Designing a minibinder against an Acinetobacter CdiI protein

Our target is a CdiI immunity protein domain-containing protein from Acinetobacter.

Target sequence: MSFYTELQVRYTDFDMIDLSTEKQKILEILTEDSIHEDVYSDLVEAFTNGHASLNVDPVYCLQLIEKITALFPNANFECRGLGEEYFYTWILCVENGQIIFSSKPWETENPFI

Starting binder: MSEEETANLSEEELKELAKKMGEEYIKEAREANGGDENVTGMDVIKYFWNESWDAAISPKLYAYILHYIFSYFK

The predicted pose of the binder on its target:
């Protein structure tokens, strides 16, 4: 299993989210999920500059982004993750803090098989 | 293709479009690797991931192309 995720974030409206407003809750999530606190700065990089490499496996990375999304009820963004194994490539779309679309190959029947 | 155009496609039309685009991404990835026919699924997915970010590809179409590429290499 990979411990590494390339993360891309694109905002779909004008309002970027400021992770620092919920920093303590995000650090609590990292601790509860056994993710290094250093990942916080990588999350800030991704949501500020659109890309970061996280020392978190792709499945746990997606779960982390889902939990963070719940902290930002007005967030509008698209997020893509790429793991070291190509099957662990995912996409998540958020509108007004709600997940409106996701693709998780490990939970999804492949329509071409 | 734009999100509006994708929203008007039937499931079958979307699968056919994703297959066509997936085949083009595979071809492009091979060309990017000097025409190496032994290019890996990871090479193709990295190419697709990098190239699709700035393309006008809706999230649903992106996911279908991704699954086509998975089926191609399995």
């Amino acid at each position: 299993m990979s411990f590494y995720t390339e993360l891309q974030v694109r905002y779909t409206d004008f309002d970027m989210i400021d992770l620092s407003t919920e920093k303590q809750k995000i650090l609590e999530i990292l601790t509860e999920d056994s993710i290094h606190e250093d990942v916080y700065s990588d999350l800030v990089e991704a949501f500020t500059n659109g890309h970061a490499s996280l020392n978190v496996d792709p499945v746990y990375c997606l779960q982390l982004i889902e939990k963070i999304t719940a902290l930002f009820p007005n967030a509008n963004f698209e997020c893509r993750g790429l793991g070291e194994e190509y099957f662990y490539t995912w996409i998540l779309c958020v509108e007004n803090g709600q997940i409106i679309f996701s693709s998780k190959p490990w939970e999804t029947e492949n329509p071409f098989i | 293709m734009s999100e509006e155009e994708t929203a008007n496609l039937s499931e079958e039309e979307l699968k056919e479009l994703a297959k066509k685009m997936g085949e083009e991404y595979i071809k492009e990835a091979r060309e990017a690797n000097g025409g190496d026919e032994n290019v890996t699924g990871m090479d193709v997915i990295k190419y697709f991931w990098n190239e699709s970010w700035d393309a006008a590809i809706s999230p649903k179409l992106y996911a279908y192309i991704l699954h086509y590429i998975f089926s191609y290499f399995k």

Every structure, and every verdict on whether a change strengthens, weakens or maintains binding, comes from computation rather than measurement.

We begin with two binder replacements, Y62M and F73Q. Tyr62 rests against the target's Arg80 and Ile91, while Phe73 only grazes its Tyr86. Predicted affinity decreases, so the starting sequence remains our working design. Met62 keeps Ile91 but loses Arg80, and Gln73 makes no lasting contact. The missing ring at 62 may be responsible, though the two changes are not separated.

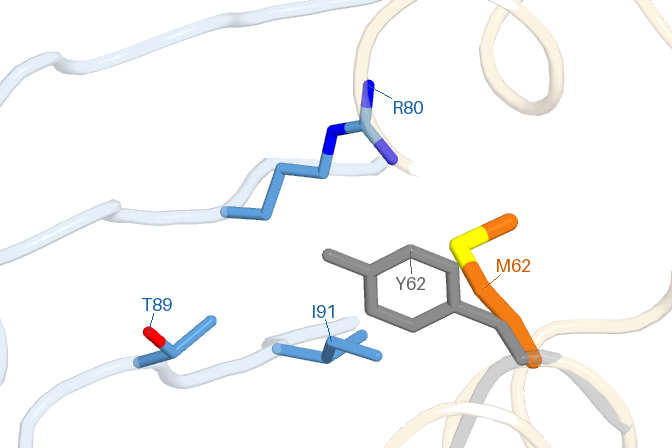
Y62M, with the old side chain in gray, the new one in orange, and target residues Arg80, Thr89 and Ile91 in blue. The close-ups each come from a single predicted structure, whose polar contacts are dashed; the discussion ignores those that don't recur across predictions.

Next come W49H and S52D, in the binder's third helix. Trp49 lies on the target's strand residues Glu6, Gln8 and Leu82, and Ser52 hydrogen-bonds to its Arg80. The calculation strongly disfavors the pair. His49 forms hydrogen bonds with Gln8, and Asp52 has a backbone hydrogen bond with Arg80. Perhaps polar contacts cannot make up for a larger, more hydrophobic ring.

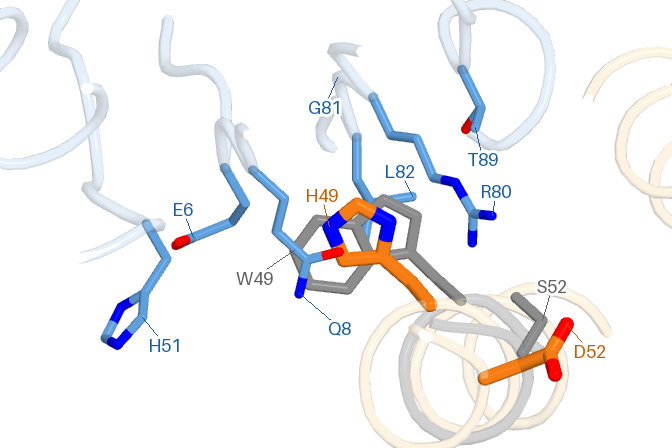
W49H and S52D beside target Glu6, Gln8, Arg80 and Leu82.

In the fourth helix we try Y68F and S71A. Tyr68 touches the target's Phe112, and Ser71 its Ile113. Predicted affinity is essentially unchanged, and neither replacement is kept. Both contacts survive, with Ala71 also reaching Phe112, so the hydroxyls appear dispensable.

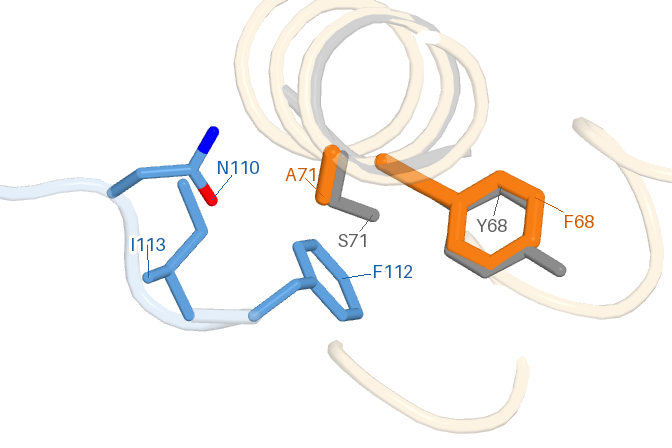
Y68F and S71A near target Asn110, Phe112 and Ile113.

Round four, Y68I, changes that same neighbor of target Phe112. Predicted affinity falls. Ile68 still meets Phe112, but the binder's His67 loses its backbone hydrogen bond to target Asn110, and binder Ser71 leaves target Ile113. A beta-branched side chain may seat the helix less well against this loop.

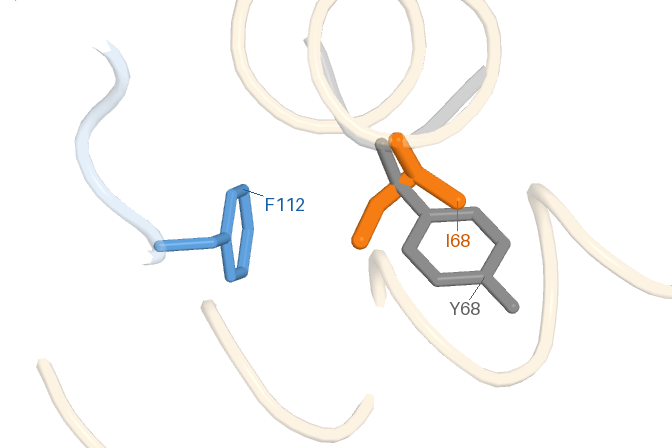
Y68I next to target Phe112.

Now consider K15L with L66T. Lys15 leans on the target's Pro111 and Phe112 and hydrogen-bonds to the proline's backbone, while Leu66 meets target Thr89. The calculation sees little difference, and the working design stands. Leu15 retains the packing without the bond, and Thr66 has no stable contact. New hydrogen bonds from binder Trp49 and Tyr62 to target Arg80 may compensate.

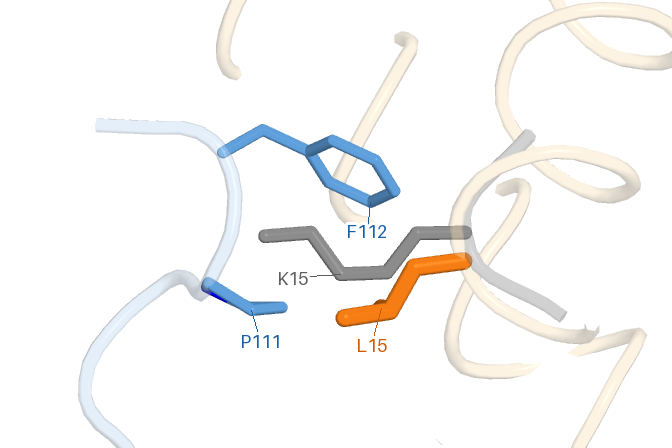
K15L beside target Pro111 and Phe112.

Round six pairs I45V with W49F. Ile45 contacts the target's Tyr86, and Trp49 its Glu6, Gln8 and Leu82. Predicted affinity increases, and both replacements enter the working design. Val45 keeps Tyr86, Phe49 adds target Arg80 and Gly81, and binder Lys46 now reaches Leu82. The smaller ring plausibly settles closer to the strands, although the valine may contribute too.

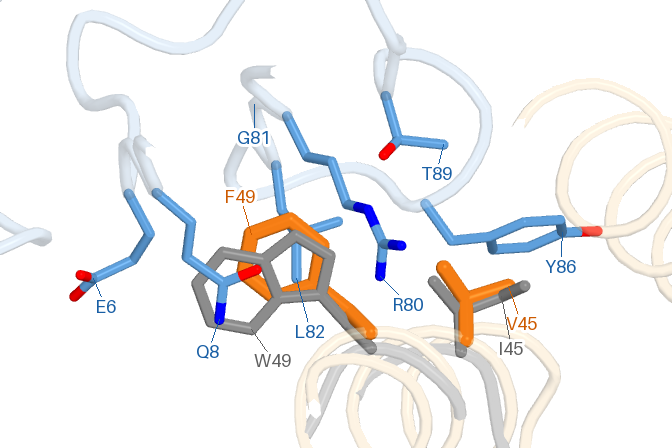
I45V and W49F among target Gln8, Arg80, Gly81, Leu82 and Tyr86.

One position along, N50Y replaces an asparagine that only brushes target Gln8. The calculation favors it, and we carry it forward. Tyr50 merely skims the target's Glu6, Gln8 and Leu82, while binder Val45 picks up target Thr89. These small changes do not clearly explain the gain.

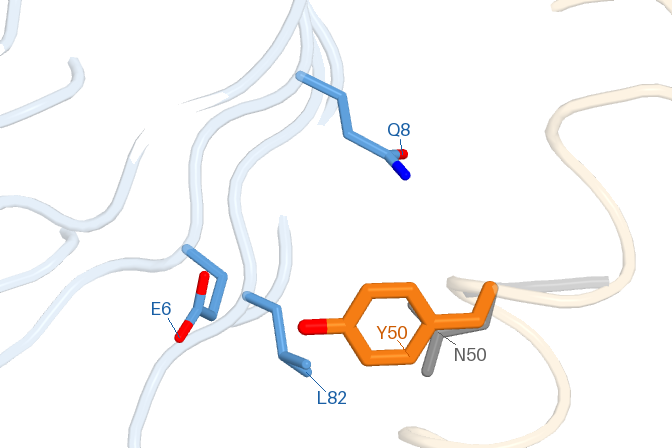
N50Y near target Glu6, Gln8 and Leu82.

With F49L, we replace the ring spanning the target's Glu6, Gln8, Arg80, Gly81 and Leu82. Predicted affinity drops sharply, so phenylalanine stays. Leu49 touches just Leu82 and target Thr89, and binder Pro59 loses target Ile91. This single replacement suggests that the site needs a broad, flat face as well as hydrophobicity.

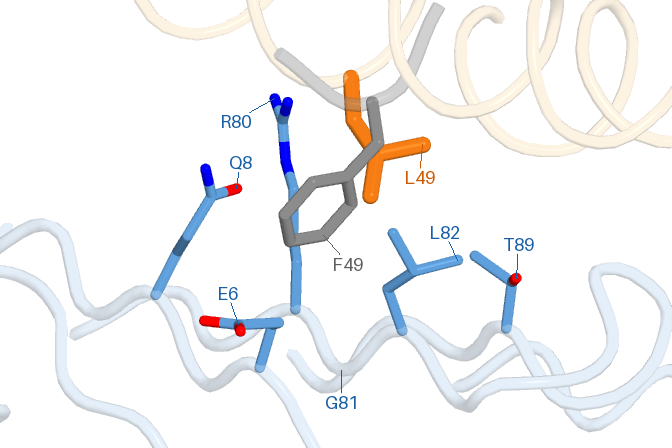
F49L among target Glu6, Gln8, Arg80, Gly81, Leu82 and Thr89.

Round nine brings Y62F and K74Q. Tyr62 sits against the target's Arg80 and Ile91, and the terminal Lys74 hardly reaches its Tyr86. Predicted affinity rises, and both join the working design. Phe62 holds the same partners, Gln74 grazes target Ile113, and binder Tyr50 settles onto target Leu82. Together with the methionine result, this suggests that the ring matters at 62 and the hydroxyl does not, though neither round isolates that position.

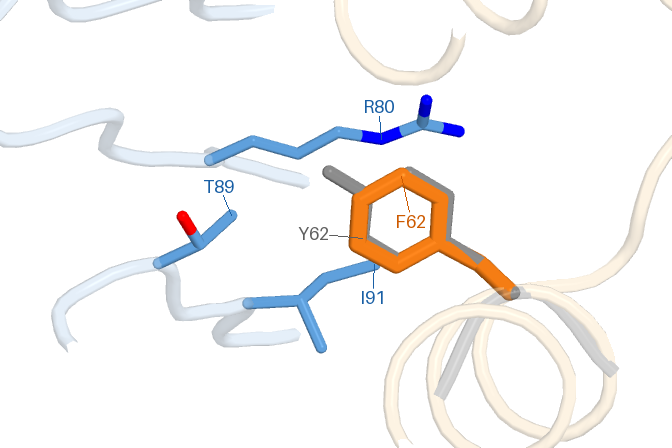
Y62F beside target Arg80, Thr89 and Ile91.

We turn to M42Q and P59A. Met42 stretches across the target's Leu82, Glu84, Glu85 and Tyr86, and Pro59 nestles against its Ile91, Cys93 and Phe101. The pair is disfavored by the calculation and set aside. Gln42 retains only Tyr86, Ala59 gives up Cys93, and binder Trp53 loses target Arg80. Thinner nonpolar packing at either site could be the cause.

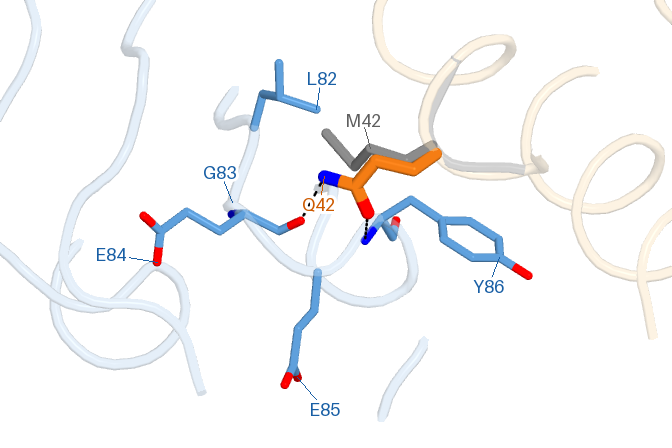
M42Q alongside target Leu82, Glu84, Glu85 and Tyr86.

Then Y68F returns on its own, again at the contact with target Phe112. Predicted affinity holds steady, and the working design keeps tyrosine. Phe68 preserves the contact, supporting the idea that either aromatic ring serves here.

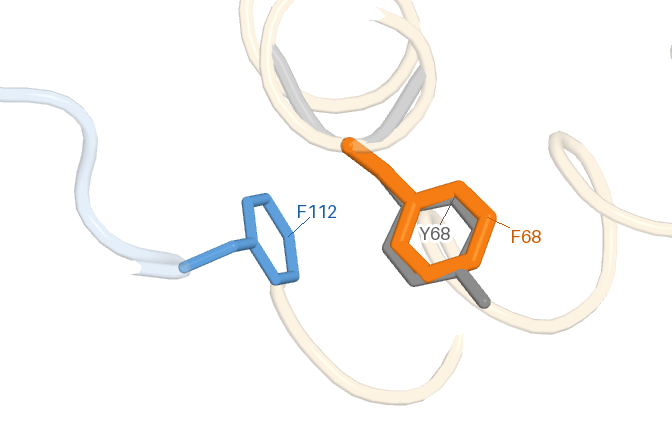
Y68F next to target Phe112.

Round twelve combines K19N and F70N. Lys19 lightly touches the target's Phe112, while Phe70 lies against its loop residues Tyr86, Phe87 and Pro105. A large decrease in predicted affinity rules out the pair. Asn70 keeps only Tyr86, Asn19 has no persistent partner, and binder Lys15 lets go of target Pro111 and Phe112. A small amide probably suits the cluster of rings at 70 poorly, but the losses around Lys15 may also count.

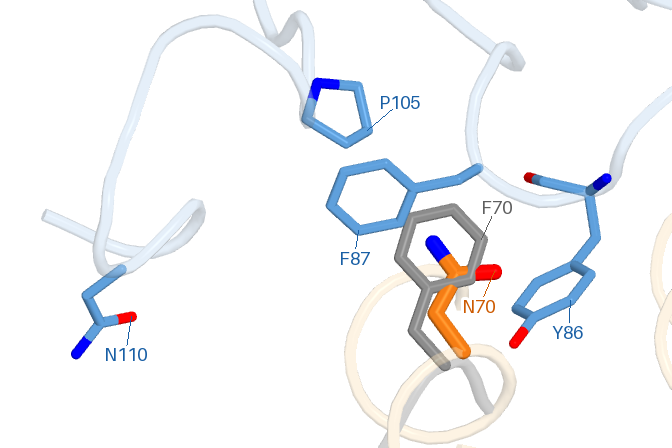
F70N near target Tyr86, Phe87, Pro105 and Asn110.

A56E alters a binder loop residue that has no consistent contact with the target. Predicted affinity increases, and the working design takes the glutamate. Glu56 makes no stable contact either, so the interface offers no explanation. An effect on the loop or on longer-range electrostatics is conceivable.

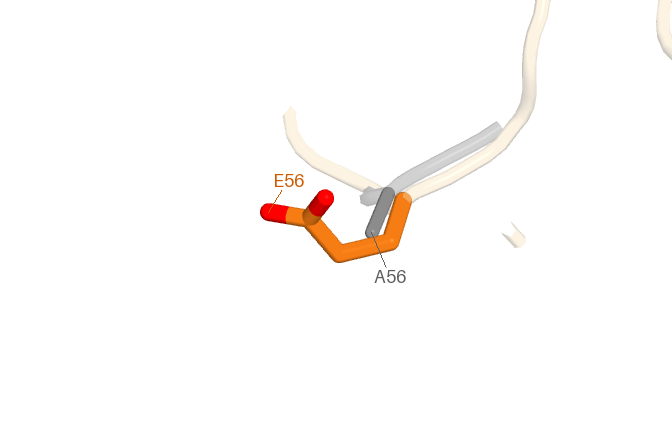
A56E, with no target residue close enough to be drawn.

Next we pair F49M with F73L. Phe49 now covers the target's Gln8, Arg80, Gly81, Leu82 and Thr89, and Phe73 skims its Tyr86. The calculation heavily disfavors this combination, and we drop it. Leu73 makes fuller contact with Tyr86, but Met49 retains only Arg80 and Thr89, and binder Tyr50 loses Leu82. As with leucine at 49, the missing ring is the likely cost.

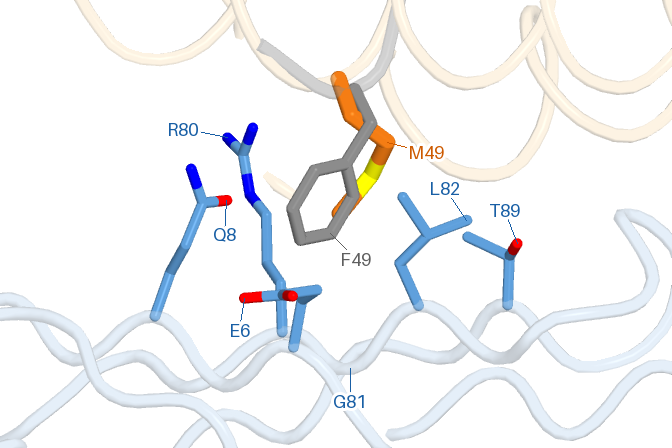
F49M among target Gln8, Arg80, Gly81, Leu82 and Thr89.

Y68L and F70L put leucines where Tyr68 meets the target's Phe112 and Phe70 meets its Tyr86, Phe87 and Pro105. Predicted affinity decreases steeply, so both rings stay. The leucines keep all those partners, which leaves the result unexplained by contacts alone. Aromatic surfaces may fit the target's rings better, consistent with the earlier rounds at both positions.

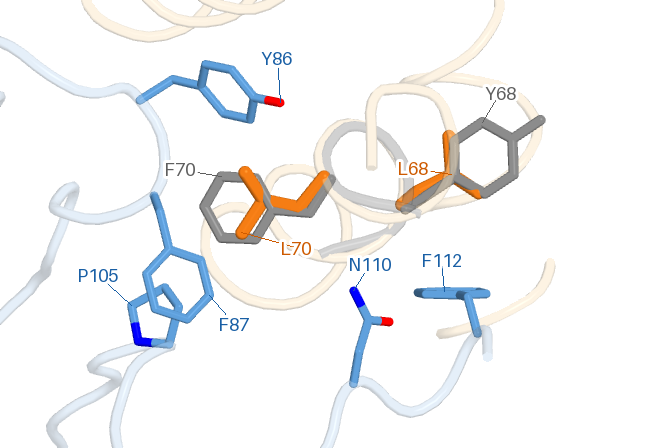
Y68L and F70L beside target Tyr86, Phe87, Pro105 and Phe112.

In A63Y, a tyrosine replaces the alanine resting on target Phe101. The calculation disfavors it, and alanine remains. Tyr63 reaches further, to the target's Ser103, Thr108 and Pro111, but binder Lys60 loses Phe101 and binder Ser71 loses target Phe112. The added bulk may shift the helix away from its other partners.

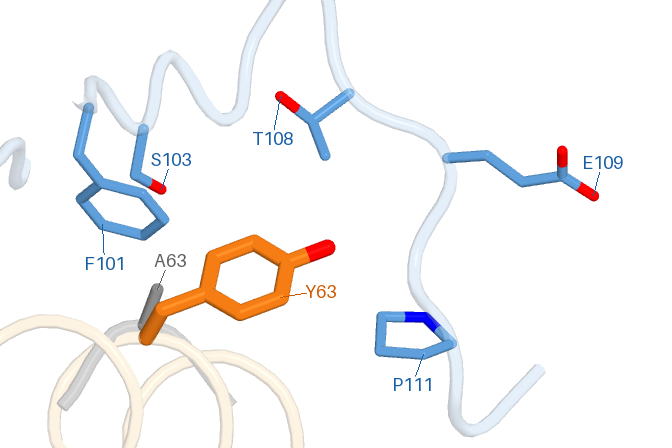
A63Y among target Phe101, Ser103, Thr108 and Pro111.

The best design overall therefore carries I45V, W49F, N50Y, A56E, Y62F and K74Q. The calculation strongly favors it over the start, and its interface is modelled with confidence.

Final binder: MSEEETANLSEEELKELAKKMGEEYIKEAREANGGDENVTGMDVVKYFFYESWDAEISPKLFAYILHYIFSYFQ

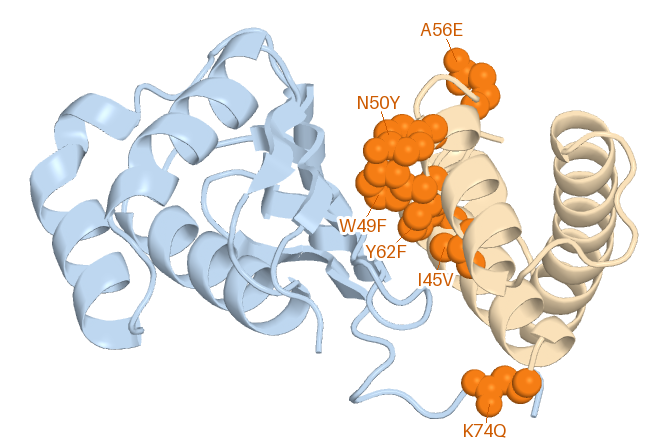
The whole final complex, with the target pale blue, the binder pale orange, and side chains that differ from the start as orange spheres.

So what does this target want? The predictions favor aromatic rings presented by the binder's third and fourth helices. The clearest case is Phe49, over the target's strands around Gln8, Arg80 and Leu82. They also favor tyrosine or phenylalanine at 68 against target Phe112 and, judging from paired replacements, Phe62 against target Arg80 and Ile91, and Phe70 against target Tyr86, Phe87 and Pro105.

Around these rings, the favored binder has nonpolar Met42, Val45 and Pro59, a small Ala63, Tyr50 at the edge and Glu56 in the loop. Its Ser52, Trp53 and His67 supply modelled hydrogen bonds, though none was tested alone. The predictions argue against trading the key rings for aliphatic or small polar side chains, and against bulk at 63, even when that bulk touches more of the target.